# A helical minibinder against a methyltransferase domain

The starting design is a 93-residue minibinder that lays three helices against a methyltransferase domain protein from an unclassified Candidatus Hydrogenedentes bacterium.

Target sequence: MHKSTDLPDDRDTLDAVGATYAKNAPQDRVIRELIARTFEPHLNTAMRGLQLGFAEGVDTRLIAPKVARLDVVEGSRAFYEAGLRSGLANTVFHHALFETFLPALSDGAYDAVFVIYVLEHVQDPPGLLQLARRVLSPSGRLFIVVPNARALSRQLALRMGLLSSLYDLTENDLNHGHRRVYDRSSLARDIETAHLRIVEEGGIMLKILSDFQLNTLIEQGILGSGQIDGLYRLGFDYPDLCGSLYAVCEV

Starting binder: SSKKLREEFKVLKGKVSEYMDEHREEIEKKAPGVSPPLYEVLKFIFVVQALAKFRQQGLDPKNPEDREEVEEVIEKLFPIIIDVMKDVLKQQS

Predicted structure:
């Protein structure tokens, strides 16, 4: 059916994803602020940090001041160039593929490695995690975030006939470069396959509505900071219903 | 407009709250163990989904001429939302 190729290579895919993301979307800013809040207790200003991906930079801006220095690897030229304009004094940006960059690093070079909204995009998640594991220091921590297939909003959409499957890729997923949809067990399985140990896991923010609905309600002032904080804390009680899953891992 | 959406939300929140209170025994029977915070989340979800349906159908919860259709949408959504909550609570136990 396709004339020459079915899929672009990883660099072309990353550039296309960068071009299609909505900049400054309120719900994306909120979730990335909550991610930084969730990981902050694990960080200190003596750590050598590595972040895989840059995207819109909200989480990077909040993480960078919490560590001694931060290396950021970004395959999308557009996102990499936005990173160069970020003004973060302790941060160095690298335009590279993760699978090329990571093997060139020394063993144990980092105390904190961030893999935030990455595993749903890559060809071999356990392989990438193994590469990241090698660069972790003995006391280092790996921080993972992925979208959750079982978010309450998605389960509601399924029951309303707006979504045909929790685990099939939608057209929107493919347009954003997603290759899979995680739940808690599949994330844990990939982490275990990579020979990493989970020291903390859970969900980040109870996801009650679609991204579009959340953006609208936040923009209209209907869903404010108090409600967002409440949904974040409820996510501790209902991790499997959150919009995002996280894990903090060690060697 | 933002003012219209906020007014529609406020009116519908009142209607949904009343409907849920009238059906509290059914909610407790079908979804036992819903905590007060989760009950408020359920109400919020219900309001938003009903409002989305009204906008798809051109209905206005503030318009008395749409009253019966508005109530019918609420009645049709209720069992769907409660069944989701029931399933969710089973997954957590």
């Amino acid at each position: 059916m396709h004339k020459s190729t079915d899929l672009p290579d990883d660099r072309d895919t990353l550039d296309a994803v960068g071009a299609t993301y909505a900049k400054n979307a309120p719900q994306d800013r909120v979730i990335r602020e909550l991610i930084a809040r969730t990981f902050e207790p694990h960080l200190n200003t003596a750590m050598r940090g590595l972040q895989l991906g840059f995207a819109e930079g909200v989480d990077t801006r909040l993480i960078a001041p919490k560590v001694a220095r931060l290396d950021v690897v970004e395959g999308s030229r557009a996102f990499y160039e936005a990173g160069l304009r970020s003004g973060l004094a302790n941060t160095v940006f690298h335009h590279a593929l993760f699978e090329t960059f990571l093997p060139a690093l020394s063993d144990g070079a980092y105390d904190a490695v961030f893999v935030i909204y990455v595993l749903e995009h890559v060809q071999d998640p356990p392989g990438l995690l193994q590469l990241a594991r090698r660069v972790l220091s003995p006391s280092g921590r790996l921080f993972i975030v992925v979208p959750n297939a079982r978010a309450l909003s998605r389960q509601l959409a399924l029951r309303m006939g707006l979504l045909s499957s929790l685990y099939d890729l939608t057209e929107n997923d493919l347009n954003h470069g997603h290759r899979r949809v995680y739940d808690r067990s599949s994330l844990a399985r990939d982490i275990e396959t990579a020979h990493l140990r989970i020291v903390e896991e859970g969900g980040i923010m109870l996801k009650i509505l679609s991204d579009f609905q959340l953006n609208t309600l936040i923009e209209q002032g209907i869903l404010g900071s108090g409600q967002i904080d409440g949904l974040y804390r409820l996510g501790f009680d209902y991790p499997d219903l959150c919009g995002s899953l996280y894990a903090v891992c060690e060697v | 407009s933002s003012k219209k959406l906020r007014e529609e939300f406020k009116v519908l929140k009142g209607k949904v709250s009343e409907y849920m209170d009238e059906h509290r025994e059914e909610i407790e029977k079908k979804a036992p163990g819903v905590s007060p915070p989760l009950y408020e989340v359920l109400k919020f979800i219900f309001v938003v989904q009903a409002l989305a349906k009204f906008r798809q159908q051109g209905l206005d919860p503030k318009n008395p001429e749409d009253r019966e259709e508005v109530e019918e949408v609420i009645e049709k959504l209720f069992p769907i939302i409660i069944d989701v909550m029931k399933d969710v609570l089973k997954q957590q136990s």

Helix 2 forms the center of the interface, setting V41, F44, I45 and V48 against a hydrophobic target surface around I208 and L209. Helix 1 covers target Q220 and I222 on one side, while helix 3 crosses target L156 and R159 on the other. All structures and binding changes here are computed predictions, not observations. Mutations always refer to the binder, and residues numbered above 93 belong to the target.

## The surface around target R159 and I208

Round 1 tests S2G/D83A. S2 grazes Q220, and D83 makes only slight contact with R159. The predicted effect on binding is a gain, and both mutations carry forward. G2 remains marginal, but A83 rests against R159. Binder Q49 gains a hydrogen bond to Q213 and I80 reaches M160, while Q91 loses its bond to R150. Alanine may suit the aliphatic stem of an arginine already paired with binder D87, though its effect cannot be separated from that of G2.

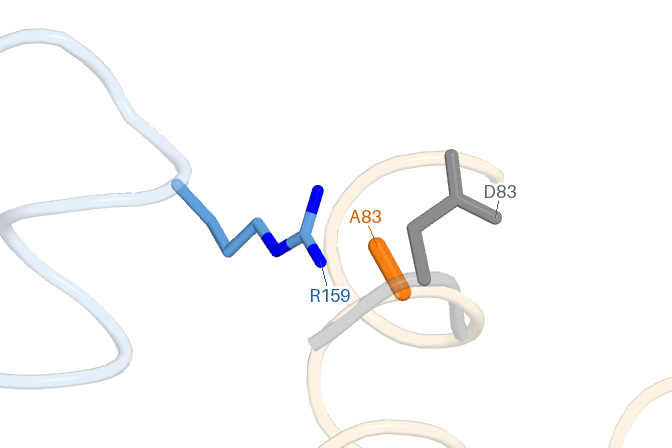
D83A beside target R159, with the old binder laid onto the new pose, the old side chain gray, the new one orange and the target blue. In every panel, a dashed line is a polar contact in that particular model; the text counts only contacts that most of the models share.

Round 2 tries Q49H/Q56K. Q49 touches L156 and M160 and hydrogen-bonds to Q213, while Q56 has no lasting contact. With these mutations, predicted affinity falls. H49 keeps only M160, and K56 brushes target T13. The rigid imidazole probably cannot place a polar atom where the flexible glutamine does.

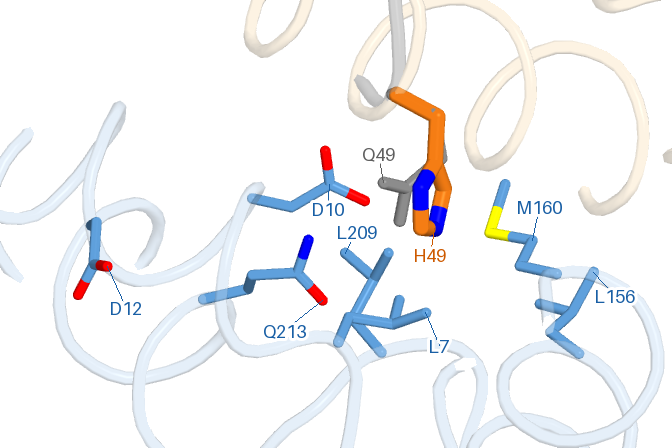
Q49H among target residues including L156, M160 and Q213.

Round 3 makes L38D/V48Y/L77K. L38 leans on Y238, V48 meets L209, Q213 and L217, and L77 skims M160. The model says the trio greatly weakens the interface. D38 hydrogen-bonds to Y238 and K77 forms a salt bridge with target D10, but Y48 now lies against I208 and L223. The binder moves, and its R6 and F9 leave I222. Tyrosine may be too large for the valine's space, and the new polar links apparently do not compensate.

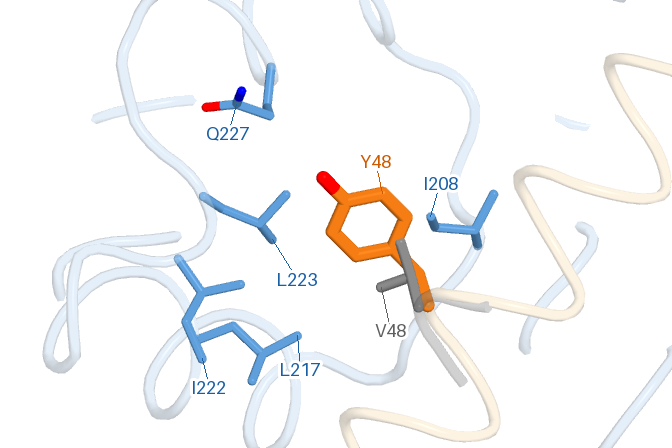
V48Y near target I208, L217 and L223, with the old binder superimposed on the new pose.

Round 4 introduces L5T/I45S. L5 covers Q220 and I222, and I45 sits against L152 and I208. In the prediction, this is a step back from the best design so far. T5 loses I222, and S45 trades its nonpolar contacts for a hydrogen bond to the I208 backbone. Both mutations remove hydrocarbon from a greasy surface, a likely cost that the hydrogen bond does not repay.

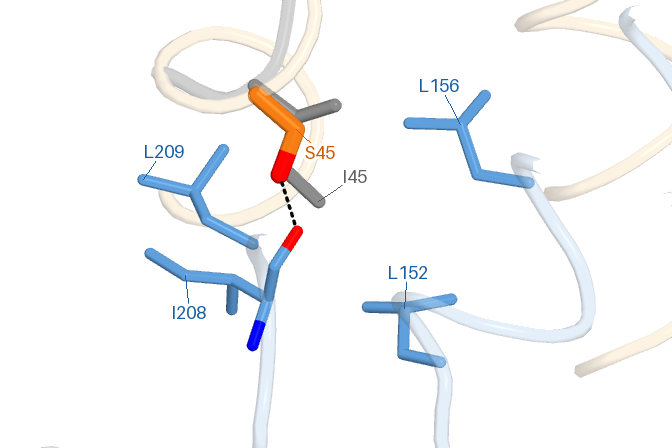
I45S with target L152, L156, I208 and L209.

## The edge at target Y238

Round 5 tests S35V/Q57D. S35, in the loop before helix 2, hydrogen-bonds to Y238, while Q57 stays clear of the target. Set against the best design so far, the variant is predicted to bind about equally, and it is not kept. V35 only grazes Y238 and D57 finds no partner, suggesting that the serine's bond is dispensable.

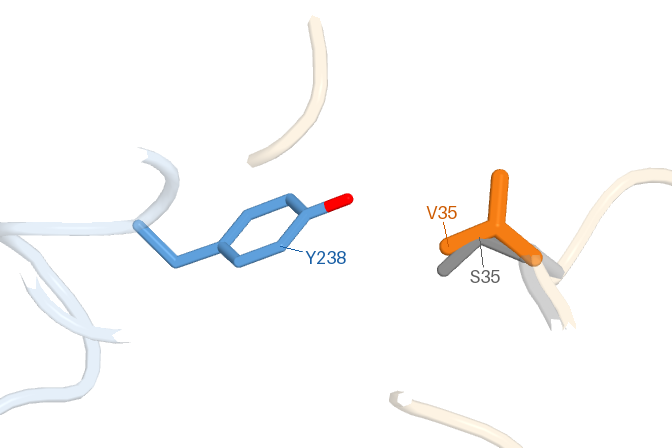
S35V beside target Y238.

Round 6 replaces the same hydrogen-bonding serine through S35P alone. The modelled interaction gains strength, and the proline is retained. Like valine, P35 makes little contact with Y238, although binder I45 now reaches L156. Since both replacements give up the bond, the advantage may lie in proline's restricted backbone, which could steady the entry into helix 2.

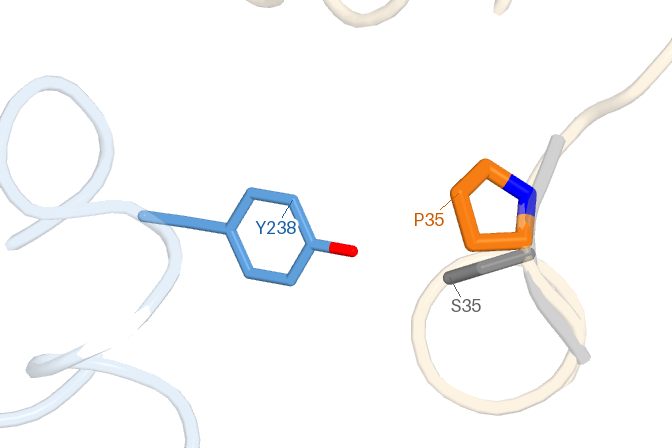
S35P beside target Y238.

Round 7 tries V88Y, at a helix 3 position that rests on L241. The prediction for binding is a loss. Y88 touches both L241 and Y238, but binder Q92 loses its own contact with Y238. The ring seems to displace a neighbor, so its longer reach need not mean a better fit.

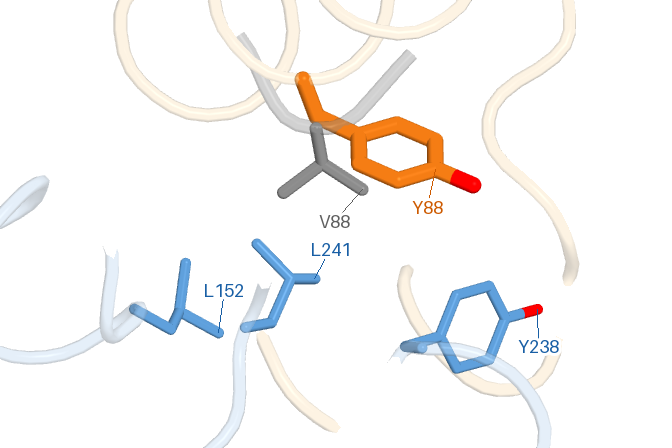
V88Y with target L152, Y238 and L241.

## Helix 2 and its flanks

Round 8 makes Q49L. The glutamine at this point touches L156 and hydrogen-bonds to Q213. As a result of the mutation, computed affinity drops sharply. L49 contacts L156 and M160 but offers Q213 no polar partner. Histidine also lost that bond, and this single mutation strengthens the inference that nonpolar contact cannot replace it.

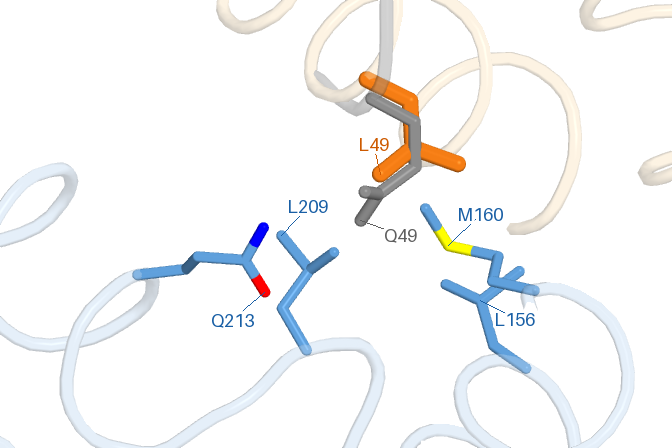
Q49L with target L156, M160, L209 and Q213.

Round 9 combines L5M/L38G/Q91R. L5 lies over Q220 and I222, L38 meets Y238, and Q91 hydrogen-bonds to Q155. According to the model, the interface becomes much weaker. M5 extends to T216, but G38 leaves Y238 and R91 brings positive charge close to R150. The binder also settles differently. Lost packing and charge repulsion are both plausible causes.

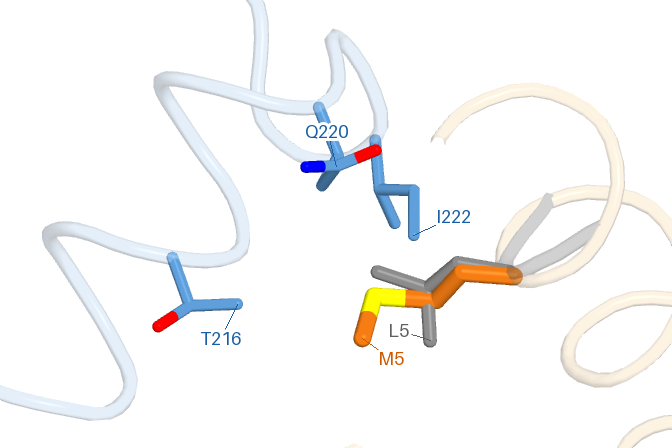
L5M near target T216, Q220 and I222, with the old binder superimposed on the new pose.

Round 10 tests R6H/F9L/Q49D. R6 hydrogen-bonds to the Q220 backbone and shares I222 with F9, while Q49 spans L156 and Q213. The result is a large predicted regression from the best design so far. H6 and L9 still touch I222, but the bond from position 6 is gone. D49 keeps the Q213 bond and loses L156, and binder F44 loses I222 and L223. Aspartate may be too short to serve both partners, so the Q213 bond alone is no guarantee, though the helix 1 mutations could also be responsible.

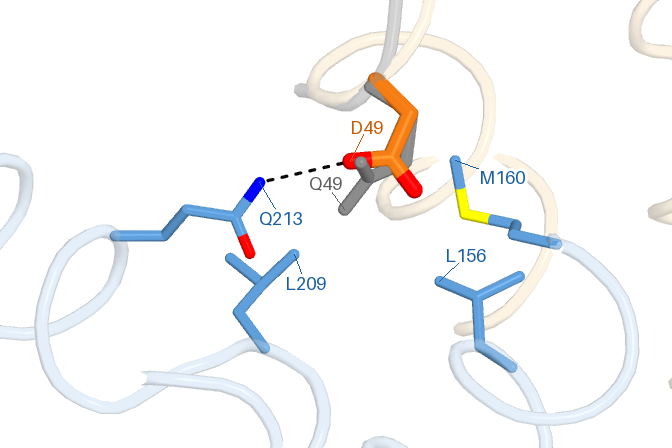
Q49D with target L156, M160, L209 and Q213.

Round 11 introduces L38F/I45M/A52Q. L38 touches Y238, I45 meets L152, L156 and I208, and A52 just reaches Q213. Compared with the best design so far, the variant is a weaker binder in the model. Yet F38 adds L152, L206 and L241, M45 keeps the isoleucine's partners, and Q52 hydrogen-bonds to Q213. Binder F44 exchanges I222 for L209. These mostly richer contacts do not explain the decline.

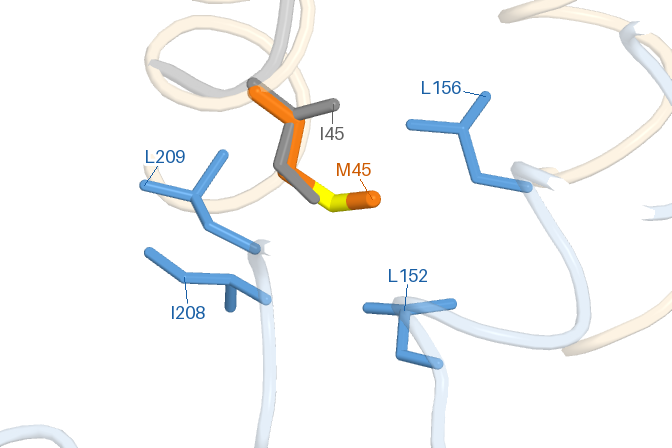
I45M with target L152, L156, I208 and L209.

Round 12 tries G2S/V84W. G2 is at the fringe of Q220, and V84 rests on L156 and R159. The interaction is predicted to lose much of its strength. The restored serine stays peripheral, whereas W84 spreads onto L152 and Q155, and binder I45 loses L152 and L156. The indole probably takes space that helix 2 needs.

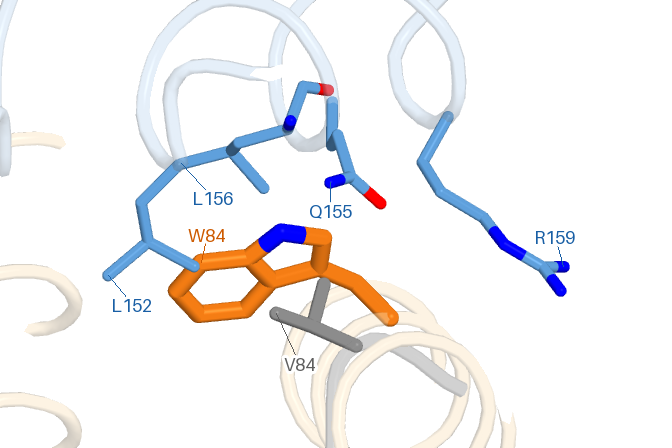
V84W with target L152, Q155, L156 and R159.

## The margins of the contact surface

Round 13 makes L12M/L42F/S93Q, at positions with no persistent target contact. The computed effect on binding is a gain, and all three carry forward. Only F42 reaches the target, lightly touching L152. Binder F44 picks up L209 and Q91 regains its bond to R150, while I45 loses L156. A subtle adjustment of helix packing is possible, but no single mutation can be credited.

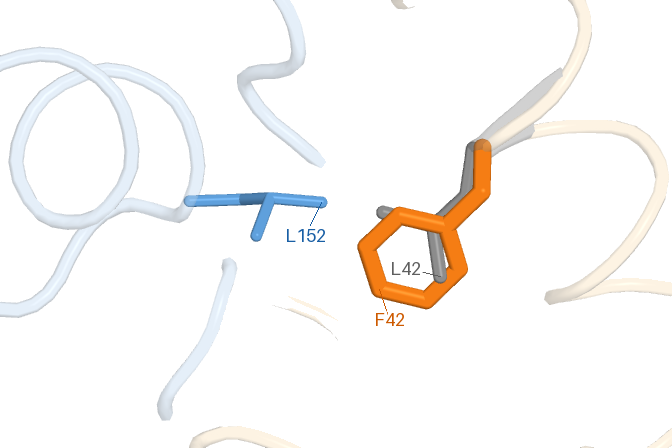
L42F beside target L152.

Round 14 tests H23N/V34L/V73A, also away from the target. With these mutations, predicted affinity is about the same, and they are set aside. None of the new residues makes contact. Binder F44 loses I222 and Q91 its bond to R150, so those links may be individually expendable.

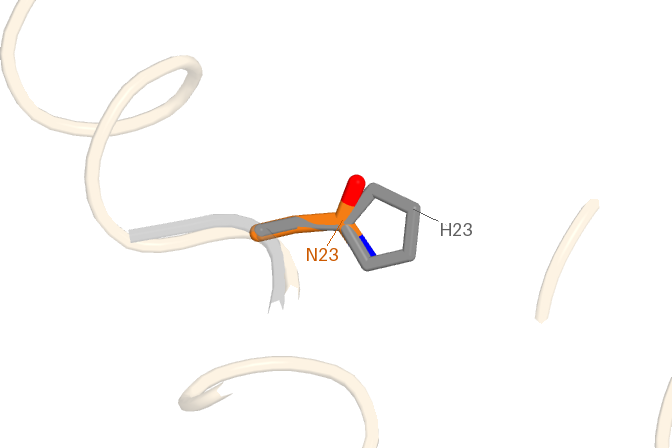
H23N, with no target residue near enough to be drawn.

Round 15 tries K4E/F9L/Q92L. K4 has no partner, F9 touches I222, and Q92 leans on Y238. The model says the interface stays about as strong, and the variant is not adopted. E4 remains free, and both leucines keep their predecessors' partners. Leucine appears adequate at position 9, which points toward R6H or Q49D as the trouble in round 10.

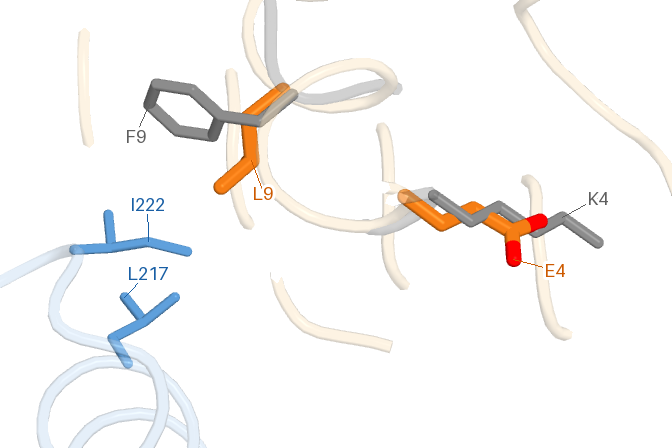
F9L and K4E with target L217 and I222, the old binder superimposed on the new pose.

Round 16 introduces K62R/E68A, in a loop and in helix 3, neither engaging the target. The prediction shows essentially no change from the best design so far, which stands. R62 and A68 also make no contact, the likely reason they matter so little.

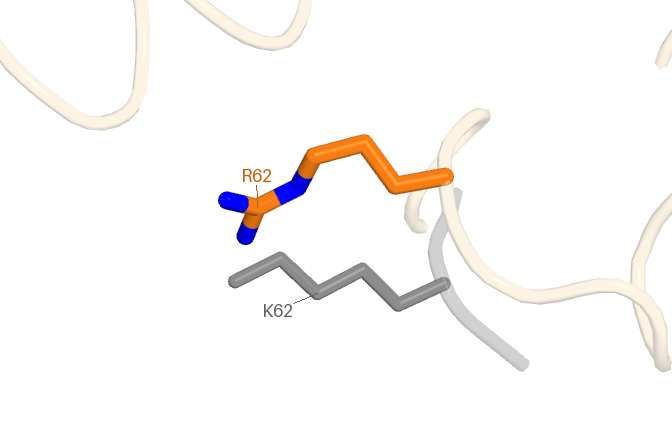
K62R, with no target residue near enough to be drawn.

## The contact with target Q213

Round 17 tests Q49E/A50S. Q49 still links L156 and Q213, while A50 is off the interface. Set against the best design so far, the variant is expected to bind equivalently, and it is not kept. E49 preserves both contacts and adds M160, and S50 touches nothing on the target. Glutamate shares glutamine's length and can accept a hydrogen bond, a combination that probably distinguishes it from histidine, leucine and aspartate.

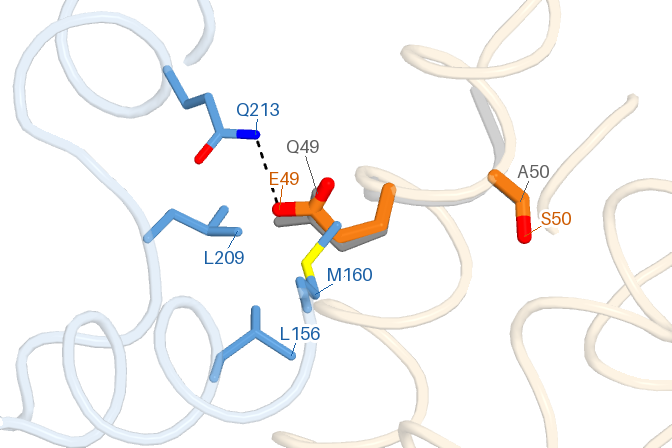
Q49E and A50S with target L156, M160, L209 and Q213.

## What the target asks of a binder

The best design overall comes from round 13 and carries S2G/L12M/S35P/L42F/D83A/S93Q. It is predicted to bind far better than the starting design, with a confidently modelled interface.

Final binder: SGKKLREEFKVMKGKVSEYMDEHREEIEKKAPGVPPPLYEVFKFIFVVQALAKFRQQGLDPKNPEDREEVEEVIEKLFPIIIAVMKDVLKQQQ

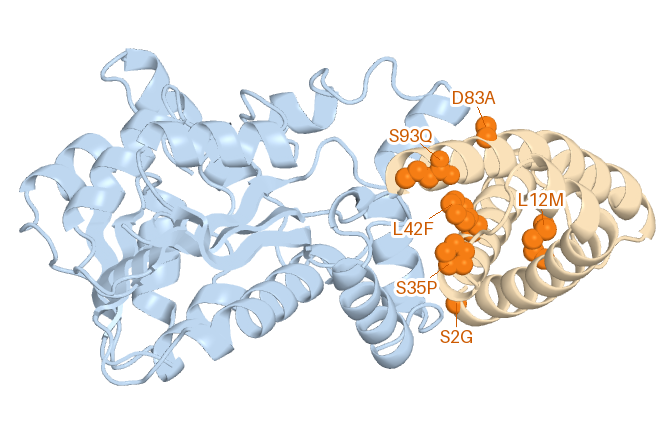
The final complex, target pale blue and binder pale orange, with side chains that differ from the start as orange spheres.

The predictions favor keeping the hydrophobic center and refining its surroundings. Binder V41, F44, I45 and V48 cover the target surface around I208 and L209, flanked by L38 on Y238 and by L5, R6 and F9 on I222. Position 49 does best with a long polar side chain, glutamine or glutamate, that touches L156 while bonding to Q213. On helix 3, the favored arrangement has compact nonpolar residues at 83, 84 and 88, an acid at 87 facing R159, and a neutral polar residue at 91 beside R150 and Q155. Proline is favored at loop position 35.

The predictions disfavor tyrosine at 88 and leucine at 49, each tested alone. Combined mutations also caution against large rings at 48 or 84, small or polar replacements at 5, 38 or 45, and positive charge near target R150. Added contacts are a poor guide when they come at the expense of those a neighboring residue already makes.